Side-chain changes in a nanobody against a Caulobacteraceae beta-helix protein

The target is a right-handed parallel beta-helix repeat-containing protein from Caulobacteraceae, or possibly one domain of it. The binding site spans beta strands, nearby loops and a helical region.

Target sequence: MTDAAPITVTIDPTLADRTTYEKQGVWLPAFAMGHIQAGKTVIDGKTFTDCVIEGPAVLYATENVYFDNCNLGITANGANLLLQTVGEKVTGVIAFSNTTFVRCRFVGIGFTGHPDFMKQIAENLQIIGGGEA

Starting nanobody (VHH) sequence: QVQLVESGGGLVRTGGSLRLSCAASGSVSAYSIFKWYRQAPGLQREWIATIYGKNLARYASSVEGRFTGSRENEETVYLYLNNLEPEDTAVYYCEVSPQFSREGYWGQGTQVTVSS

In silico complex, binder last:
Amino acid sequence: MTDAAPITVTIDPTLADRTTYEKQGVWLPAFAMGHIQAGKTVIDGKTFTDCVIEGPAVLYATENVYFDNCNLGITANGANLLLQTVGEKVTGVIAFSNTTFVRCRFVGIGFTGHPDFMKQIAENLQIIGGGEA
Amino acid sequence: QVQLVESGGGLVRTGGSLRLSCAASGSVSAYSIFKWYRQAPGLQREWIATIYGKNLARYASSVEGRFTGSRENEETVYLYLNNLEPEDTAVYYCEVSPQFSREGYWGQGTQVTVSS
């Protein structure tokens, strides 16, 4: 170990059972690890309100995932936030289902999902000069 | 371009129930977000429900537990109003918007009147 303090991630063991999150930062890699450790590979049934969702991570919107009045990030081109798969299956991503993000801001998050979902993001994401916080 | 038509309003006694519907025509998808509002005479319009998808909705505290929203398909949502009270009297409006869009489309509203 270097003399620099190790980065220790404390994972709340109750994350898998908690359904609502308000007015807080959520570091998505650690959030996902908490669910994996509870035997859950898809994060299901959550509501995030007024949160900051932090990467680096790719959020895979599977079924019934909505972004209501969210700021998806700072970019000159909203398409830069989208990752399209080549194959039918996706690995290395953090999957969500039946989840709403309400008035959340996303930092360092890429997005992928069903082609229809991706099309909605590409068509409707406002890109006005870029640089949205 | 989207056009919305709300329907199902009417006169009902206290404790009664109604089903409101909102039917959109035009460019909507499964990822469009529907919202219900109401406006009583002389008051500001009040958000009461947001309907996202199958079994996924949010409600204002004033109606939670009494009102239930559901999504029938890409173009149609319902709002079930139960245990109605006189203060629920209002014109009920539906709004639909695509995700991430600031543009919303509104209907003309449907009147709900709850008598004592």

Numbering runs sequentially along each chain, without an antibody scheme. All structures and binding outcomes here are computed, and none has been measured.

At the start, the binder's Ile33 and Tyr52 rest against the target's strand residues Tyr66 and Asp68, with binder Leu56 alongside. Binder Lys35 and Arg58 form salt bridges to that aspartate. Binder Tyr31, in CDR1, lies on the target helix around Phe117, while binder Phe100, in CDR3, meets the target's Phe67, Leu72, Ile121 and Asn124. Each trial changes the baseline, meaning the best design so far, and is compared with it.

1. What does S32Y + L56Q + E103T do to the starting design? It is predicted to strengthen binding and becomes the baseline. Binder Gln56 keeps leucine's packing against target Tyr66 and Asn98, and hydrogen bonds to the backbone of target Asn64, to which binder Lys54 loses its bond. Neither Tyr32 nor Thr103 of the binder makes a lasting contact. The amide plausibly suits this polar edge, although no change is tested alone.

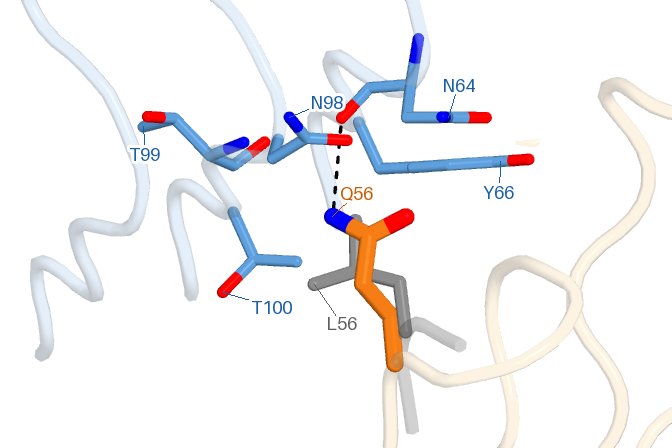
L56Q is shown with the old side chain in gray, the new one in orange, and target residues including Asn64, Tyr66 and Asn98 in blue. The close-ups each come from a single predicted structure, whose polar contacts are dashed; only those that persist from model to model count as bonds in the text.

2. How does I33L + T50F + Y52K fare? The predicted loss is large. In the baseline, binder Tyr52 lies against target Tyr66 and Thr100 and hydrogen bonds to target Asp68, which binder Ile33 also touches. The variant has no reliable pose, so the missing ring and crowding at position 50 are only possible causes.

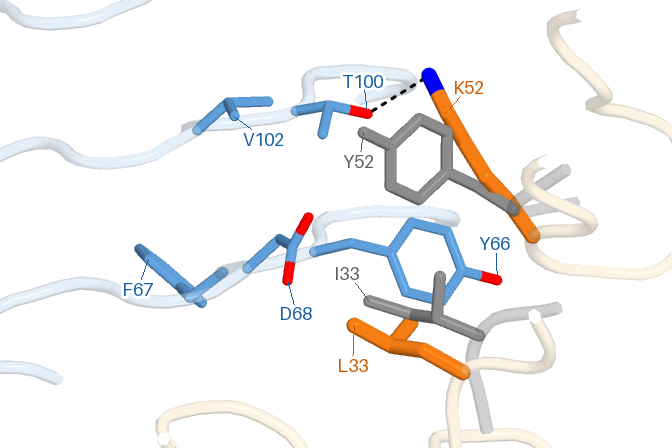
Y52K and I33L are shown near target Tyr66, Asp68 and Thr100.

3. What follows from Y52I + G53V? It is expected to reduce affinity sharply, and the binder cannot be placed with confidence. Isoleucine lacks the ring and hydroxyl of binder Tyr52, while valine adds bulk where glycine grazes target Tyr66. Either could be responsible.

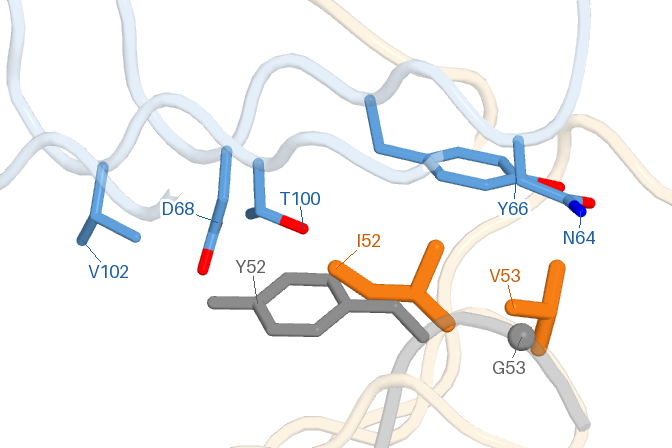
Y52I and G53V appear beside target Asn64, Tyr66 and Asp68.

4. What is the effect of G53L + Q56I? It is predicted to weaken binding greatly, and no dependable complex emerges. Isoleucine has no amide to bond with the backbone of target Asn64, and leucine may crowd target Tyr66.

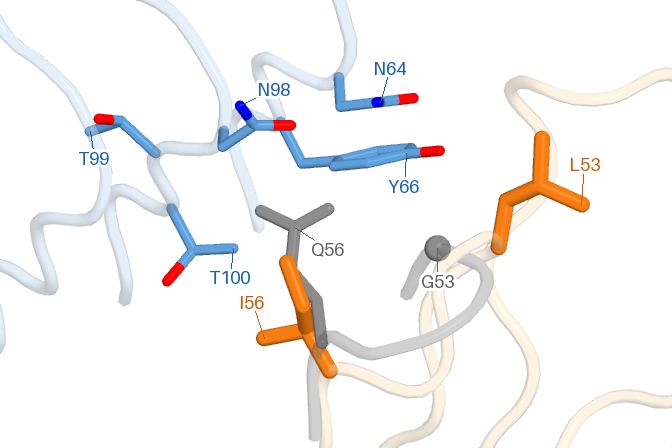
Q56I and G53L are drawn with target Asn64, Tyr66 and Asn98.

5. How does Y31E + T50I + F100Y compare? It brings a large predicted loss, with an uncertain pose. Glutamate replaces a ring that rests on target Asp116 and Phe117, and may repel the aspartate. Tyrosine at binder position 100 would bring a hydroxyl into a mostly hydrophobic patch. These effects cannot be separated from that of T50I, near target Asp68.

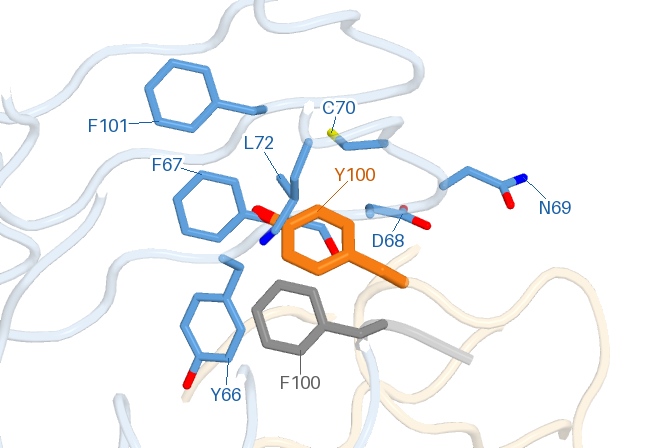
F100Y, laid onto the earlier design's pose, is shown near target Phe67, Cys70 and Leu72.

6. What does F100R do by itself? It is expected to reduce affinity. The arginine still touches target Leu72 and Ile121 and hydrogen bonds to the backbones of target Cys70 and Ala133, but gives up packing on the target's Phe67, Phe117, Gln120 and Asn124. The new bonds apparently do not repay the loss of a well-seated nonpolar ring.

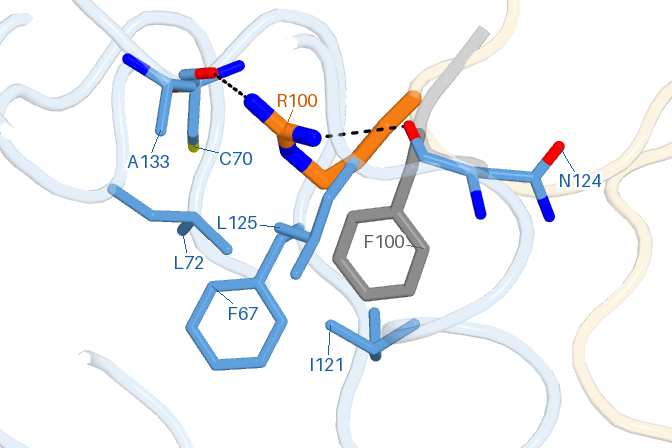
F100R is shown among target Phe67, Cys70, Leu72, Ile121 and Ala133.

7. What happens with Y31F? Predicted affinity is about the same, so the baseline stays. Phenylalanine keeps the contacts with target Asp116 and Phe117 and also reaches target His114, suggesting that the tyrosine hydroxyl contributes little.

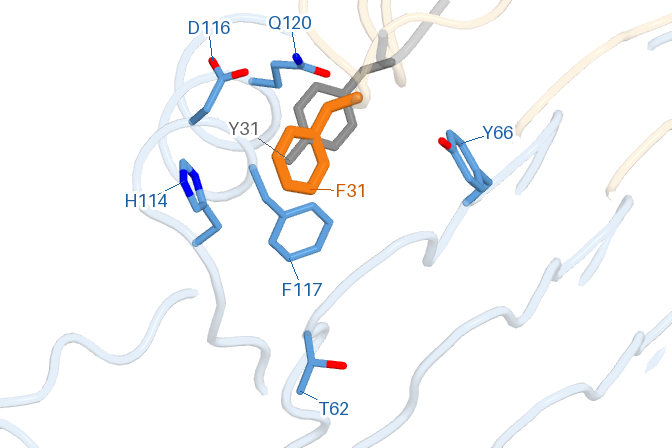
Y31F appears with target His114, Asp116 and Phe117.

8. Where does T50Y + Y52S lead? It is predicted to weaken binding severely, leaving no trustworthy pose. Serine is probably too small to cover target Tyr66, Asp68 and Thr100 as binder Tyr52 does. A tyrosine at binder position 50 does not rescue the design and may add trouble of its own.

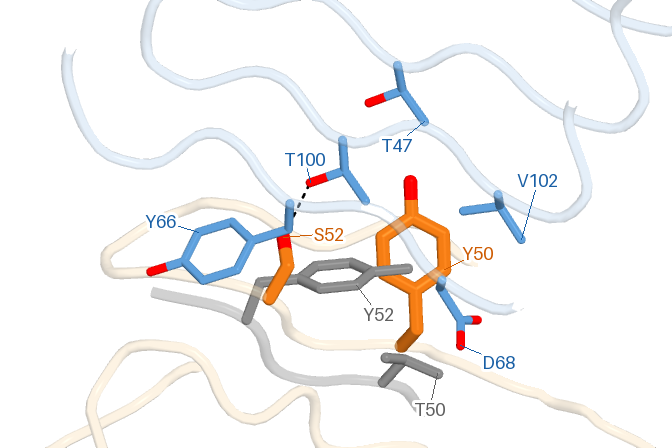
Y52S and T50Y are drawn near target Tyr66, Asp68 and Thr100.

9. What comes of S29V + Q56Y? The result is a large predicted loss. Binder Tyr56 only brushes target Thr100, giving up glutamine's hydrogen bond and packing. Binder Val29 loses serine's faint contact with target Gln120, and binder Ala30 no longer bonds to target Tyr66. A poor fit at position 56 is a plausible contributor.

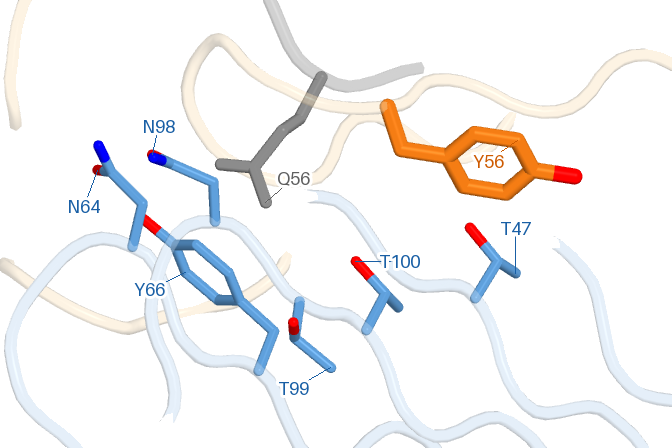
Q56Y is shown with target Asn64, Tyr66, Asn98 and Thr100.

10. How does G53S + P98G fare? It is expected to enhance affinity, and both changes enter the baseline. Binder Ser53 lightly touches target Asn64 as well as Tyr66, and binder Gly98 just reaches target Gln120, where proline made no steady contact. Binder Gln56 gains a bond to the backbone of target Asn98, while binder Ile33 and Lys35 lose their contacts with target Asp68. These mixed shifts do not clearly explain the gain.

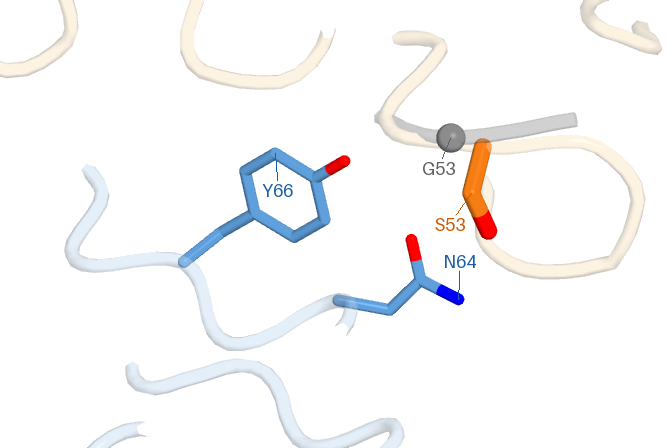
G53S appears beside target Asn64 and Tyr66.

11. What does Y31F do on this baseline? Predicted binding is essentially unchanged, and tyrosine is retained. Either ring lies against target His114, Asp116 and Phe117. The hydrogen bond to target Gln120 comes from the binder's backbone, so it survives removal of the hydroxyl.

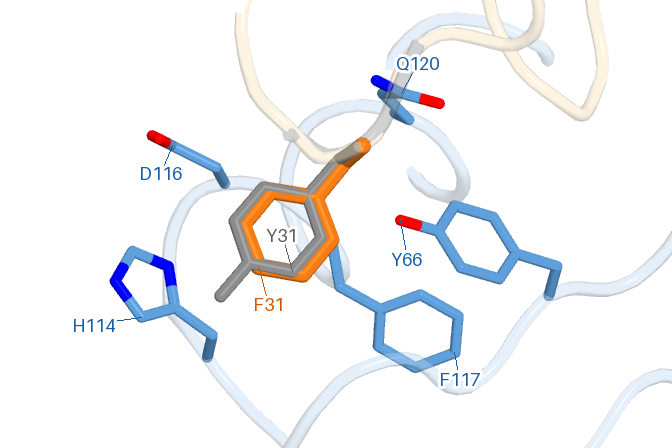
Y31F is drawn with target His114, Asp116, Phe117 and Gln120.

12. What is the effect of Q56F? It is expected to reduce affinity greatly. The ring touches target Tyr66 and Thr100 but cannot make glutamine's bonds to the backbones of target Asn64 and Asn98. Target Asp68 also trades its salt bridge with binder Arg58 for one with binder Lys35. Aromatic packing seems a poor substitute for the amide.

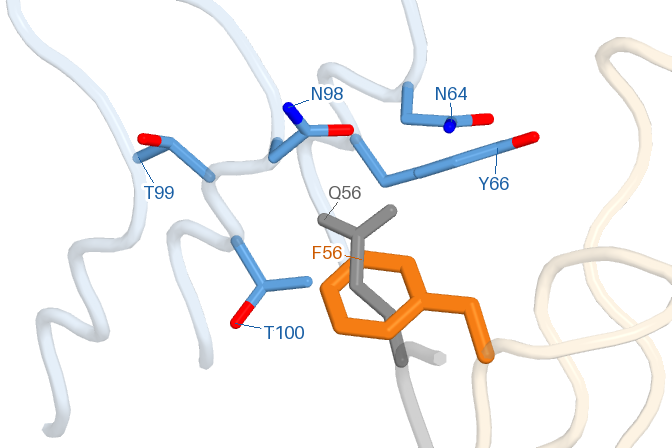
Q56F is shown near target Asn64, Tyr66, Asn98 and Thr100.

13. How does Q56H compare? The predicted loss is again large. Histidine packs against and hydrogen bonds to target Thr100, but abandons the target's Asn64, Tyr66 and Asn98. Polarity alone thus appears insufficient, and glutamine's reach and flexibility probably matter.

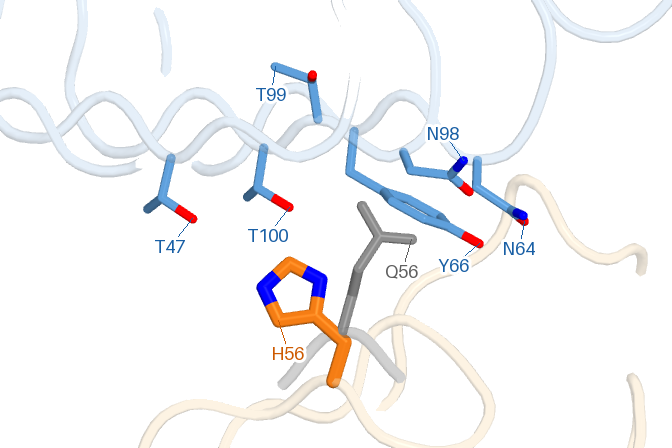
Q56H appears with target Asn64, Tyr66, Asn98 and Thr100.

14. What follows from S29A + Y31L + I33F? It is predicted to weaken binding. Binder Leu31 touches target Phe117 and Gln120, but loses target His114 and Asp116 and the backbone bond to Gln120. Binder Phe33 adds contact with target Asp68, while binder Ala29 stays as peripheral as serine. Reduced coverage around the helix may contribute, as may binder Gln56 losing its bond to target Asn98.

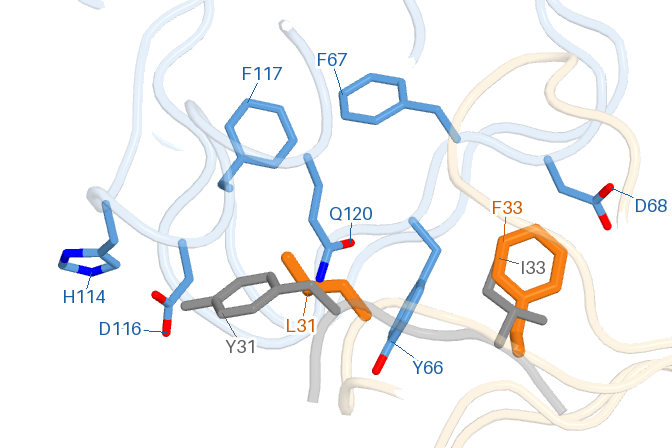
Y31L and I33F are drawn with target Tyr66, Asp68, Phe117 and Gln120.

15. What happens with Y52R + Q56T + F100G? A large loss is predicted, and the binder has no convincing placement. Together the changes remove the ring on target Tyr66, the amide beside target Asn64 and the ring against target Phe67 and Ile121. Their separate costs are unknown.

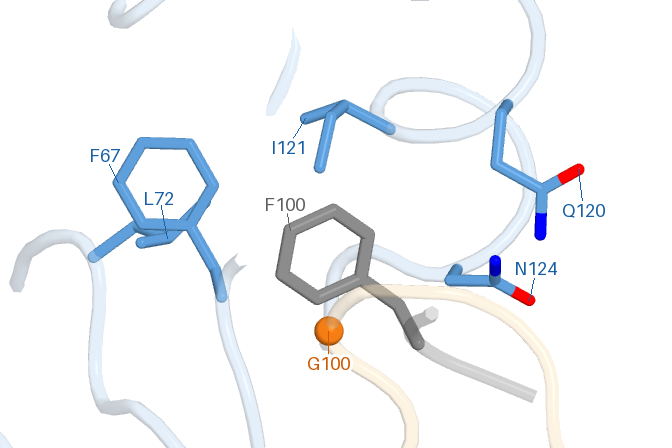
F100G is shown among target Phe67, Leu72, Ile121 and Asn124.

16. What does S29N do? It gives a predicted gain and joins the baseline. Serine only skims target Gln120, whereas asparagine skims target Asp116 too. A longer polar side chain may suit this polar face of the helix, but such faint contacts do not establish why.

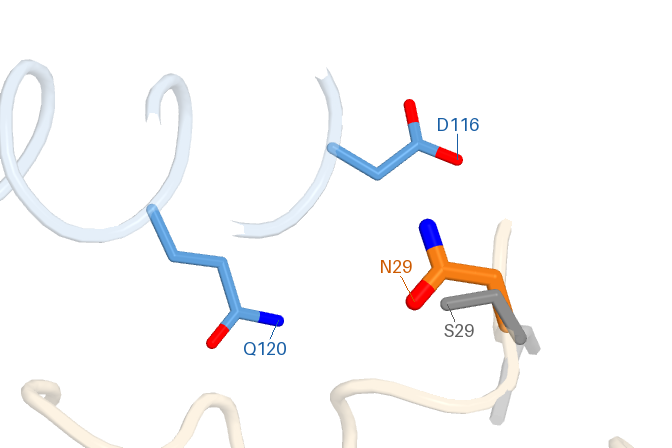
S29N appears beside target Asp116 and Gln120.

17. How does Y32N fare? Expected affinity hardly moves, and the baseline keeps tyrosine. Both side chains make only glancing contact with target Tyr66 and Gln120, so binder position 32 seems not to need a ring.

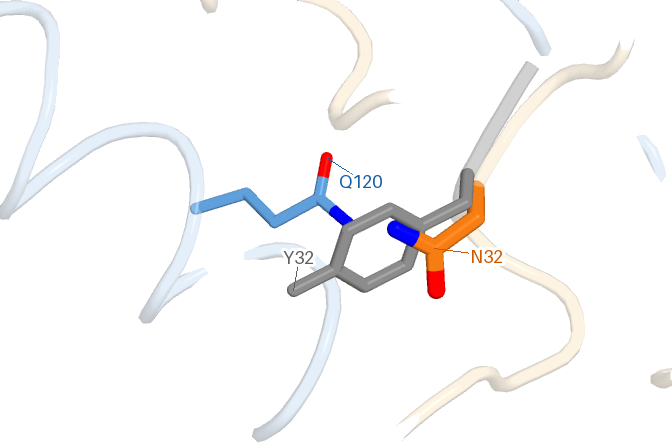
Y32N is drawn with target Gln120.

18. What comes of N29Q + S53N + S101P? It is expected to reduce affinity. Binder Asn53 gains hydrogen bonds to target Asn64 and Tyr66, but binder Gln29 loses touch with the target. Binder Pro101 exchanges serine's hydrogen bond to target Asn124 for packing there and on target Ile127. Binder Tyr31 also loses target His114 and Phe117 and its bond to target Gln120, so disruption at the helix may outweigh the new bonds.

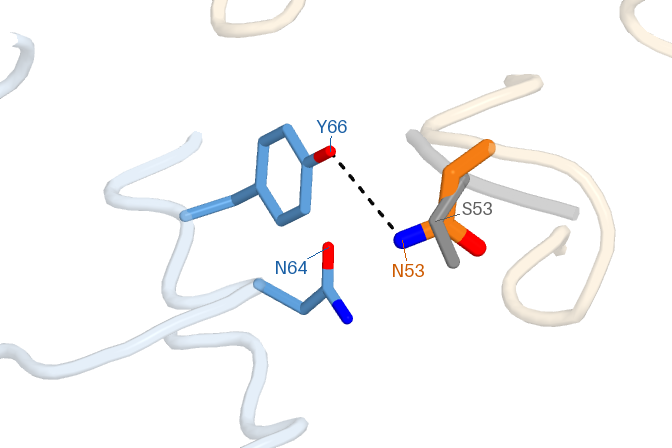
S53N is shown beside target Asn64 and Tyr66.

The best design overall comes from trial 16. It carries S29N + S32Y + G53S + L56Q + P98G + E103T, has a confidently modelled interface, and is predicted to bind far more strongly than the start.

Final sequence: QVQLVESGGGLVRTGGSLRLSCAASGSVNAYYIFKWYRQAPGLQREWIATIYSKNQARYASSVEGRFTGSRENEETVYLYLNNLEPEDTAVYYCEVSGQFSRTGYWGQGTQVTVSS

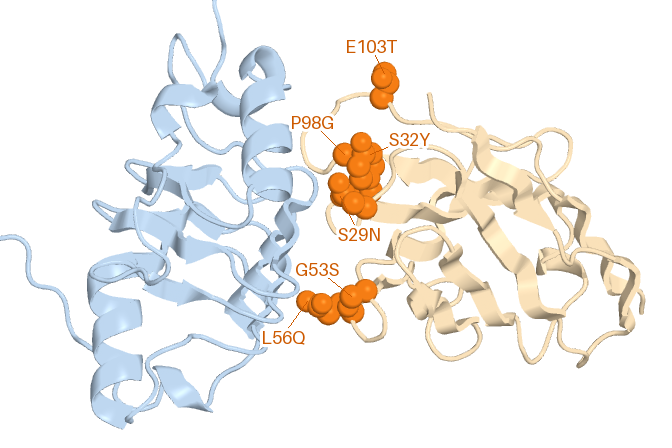
The whole final complex shows the target in pale blue and the binder in pale orange, with side chains that differ from the start as orange spheres.

On the target's strands, the predictions favor binder Tyr52, which covers target Tyr66 and Thr100 and hydrogen bonds to target Asp68. Every variant lacking it loses its pose, though each carries other changes too. Beside it they favor binder Gln56, whose flexible amide reaches the backbone of target Asn64. Binder Lys35 and Arg58 pair with target Asp68, and binder Gln99 bonds to the backbone of target Phe67, but these positions are never varied.

Toward the helices, the predictions favor phenylalanine at binder position 100, against the target's hydrophobic Phe67, Leu72 and Ile121, and either tyrosine or phenylalanine at binder position 31. At the binder's rim they favor Asn29, and Ser53 together with Gly98. They argue against rings at position 56 and arginine at position 100, and, less certainly, against larger hydrophobic side chains at positions 50 and 53. In these models, a new hydrogen bond is no assurance of a gain when established packing is lost with it.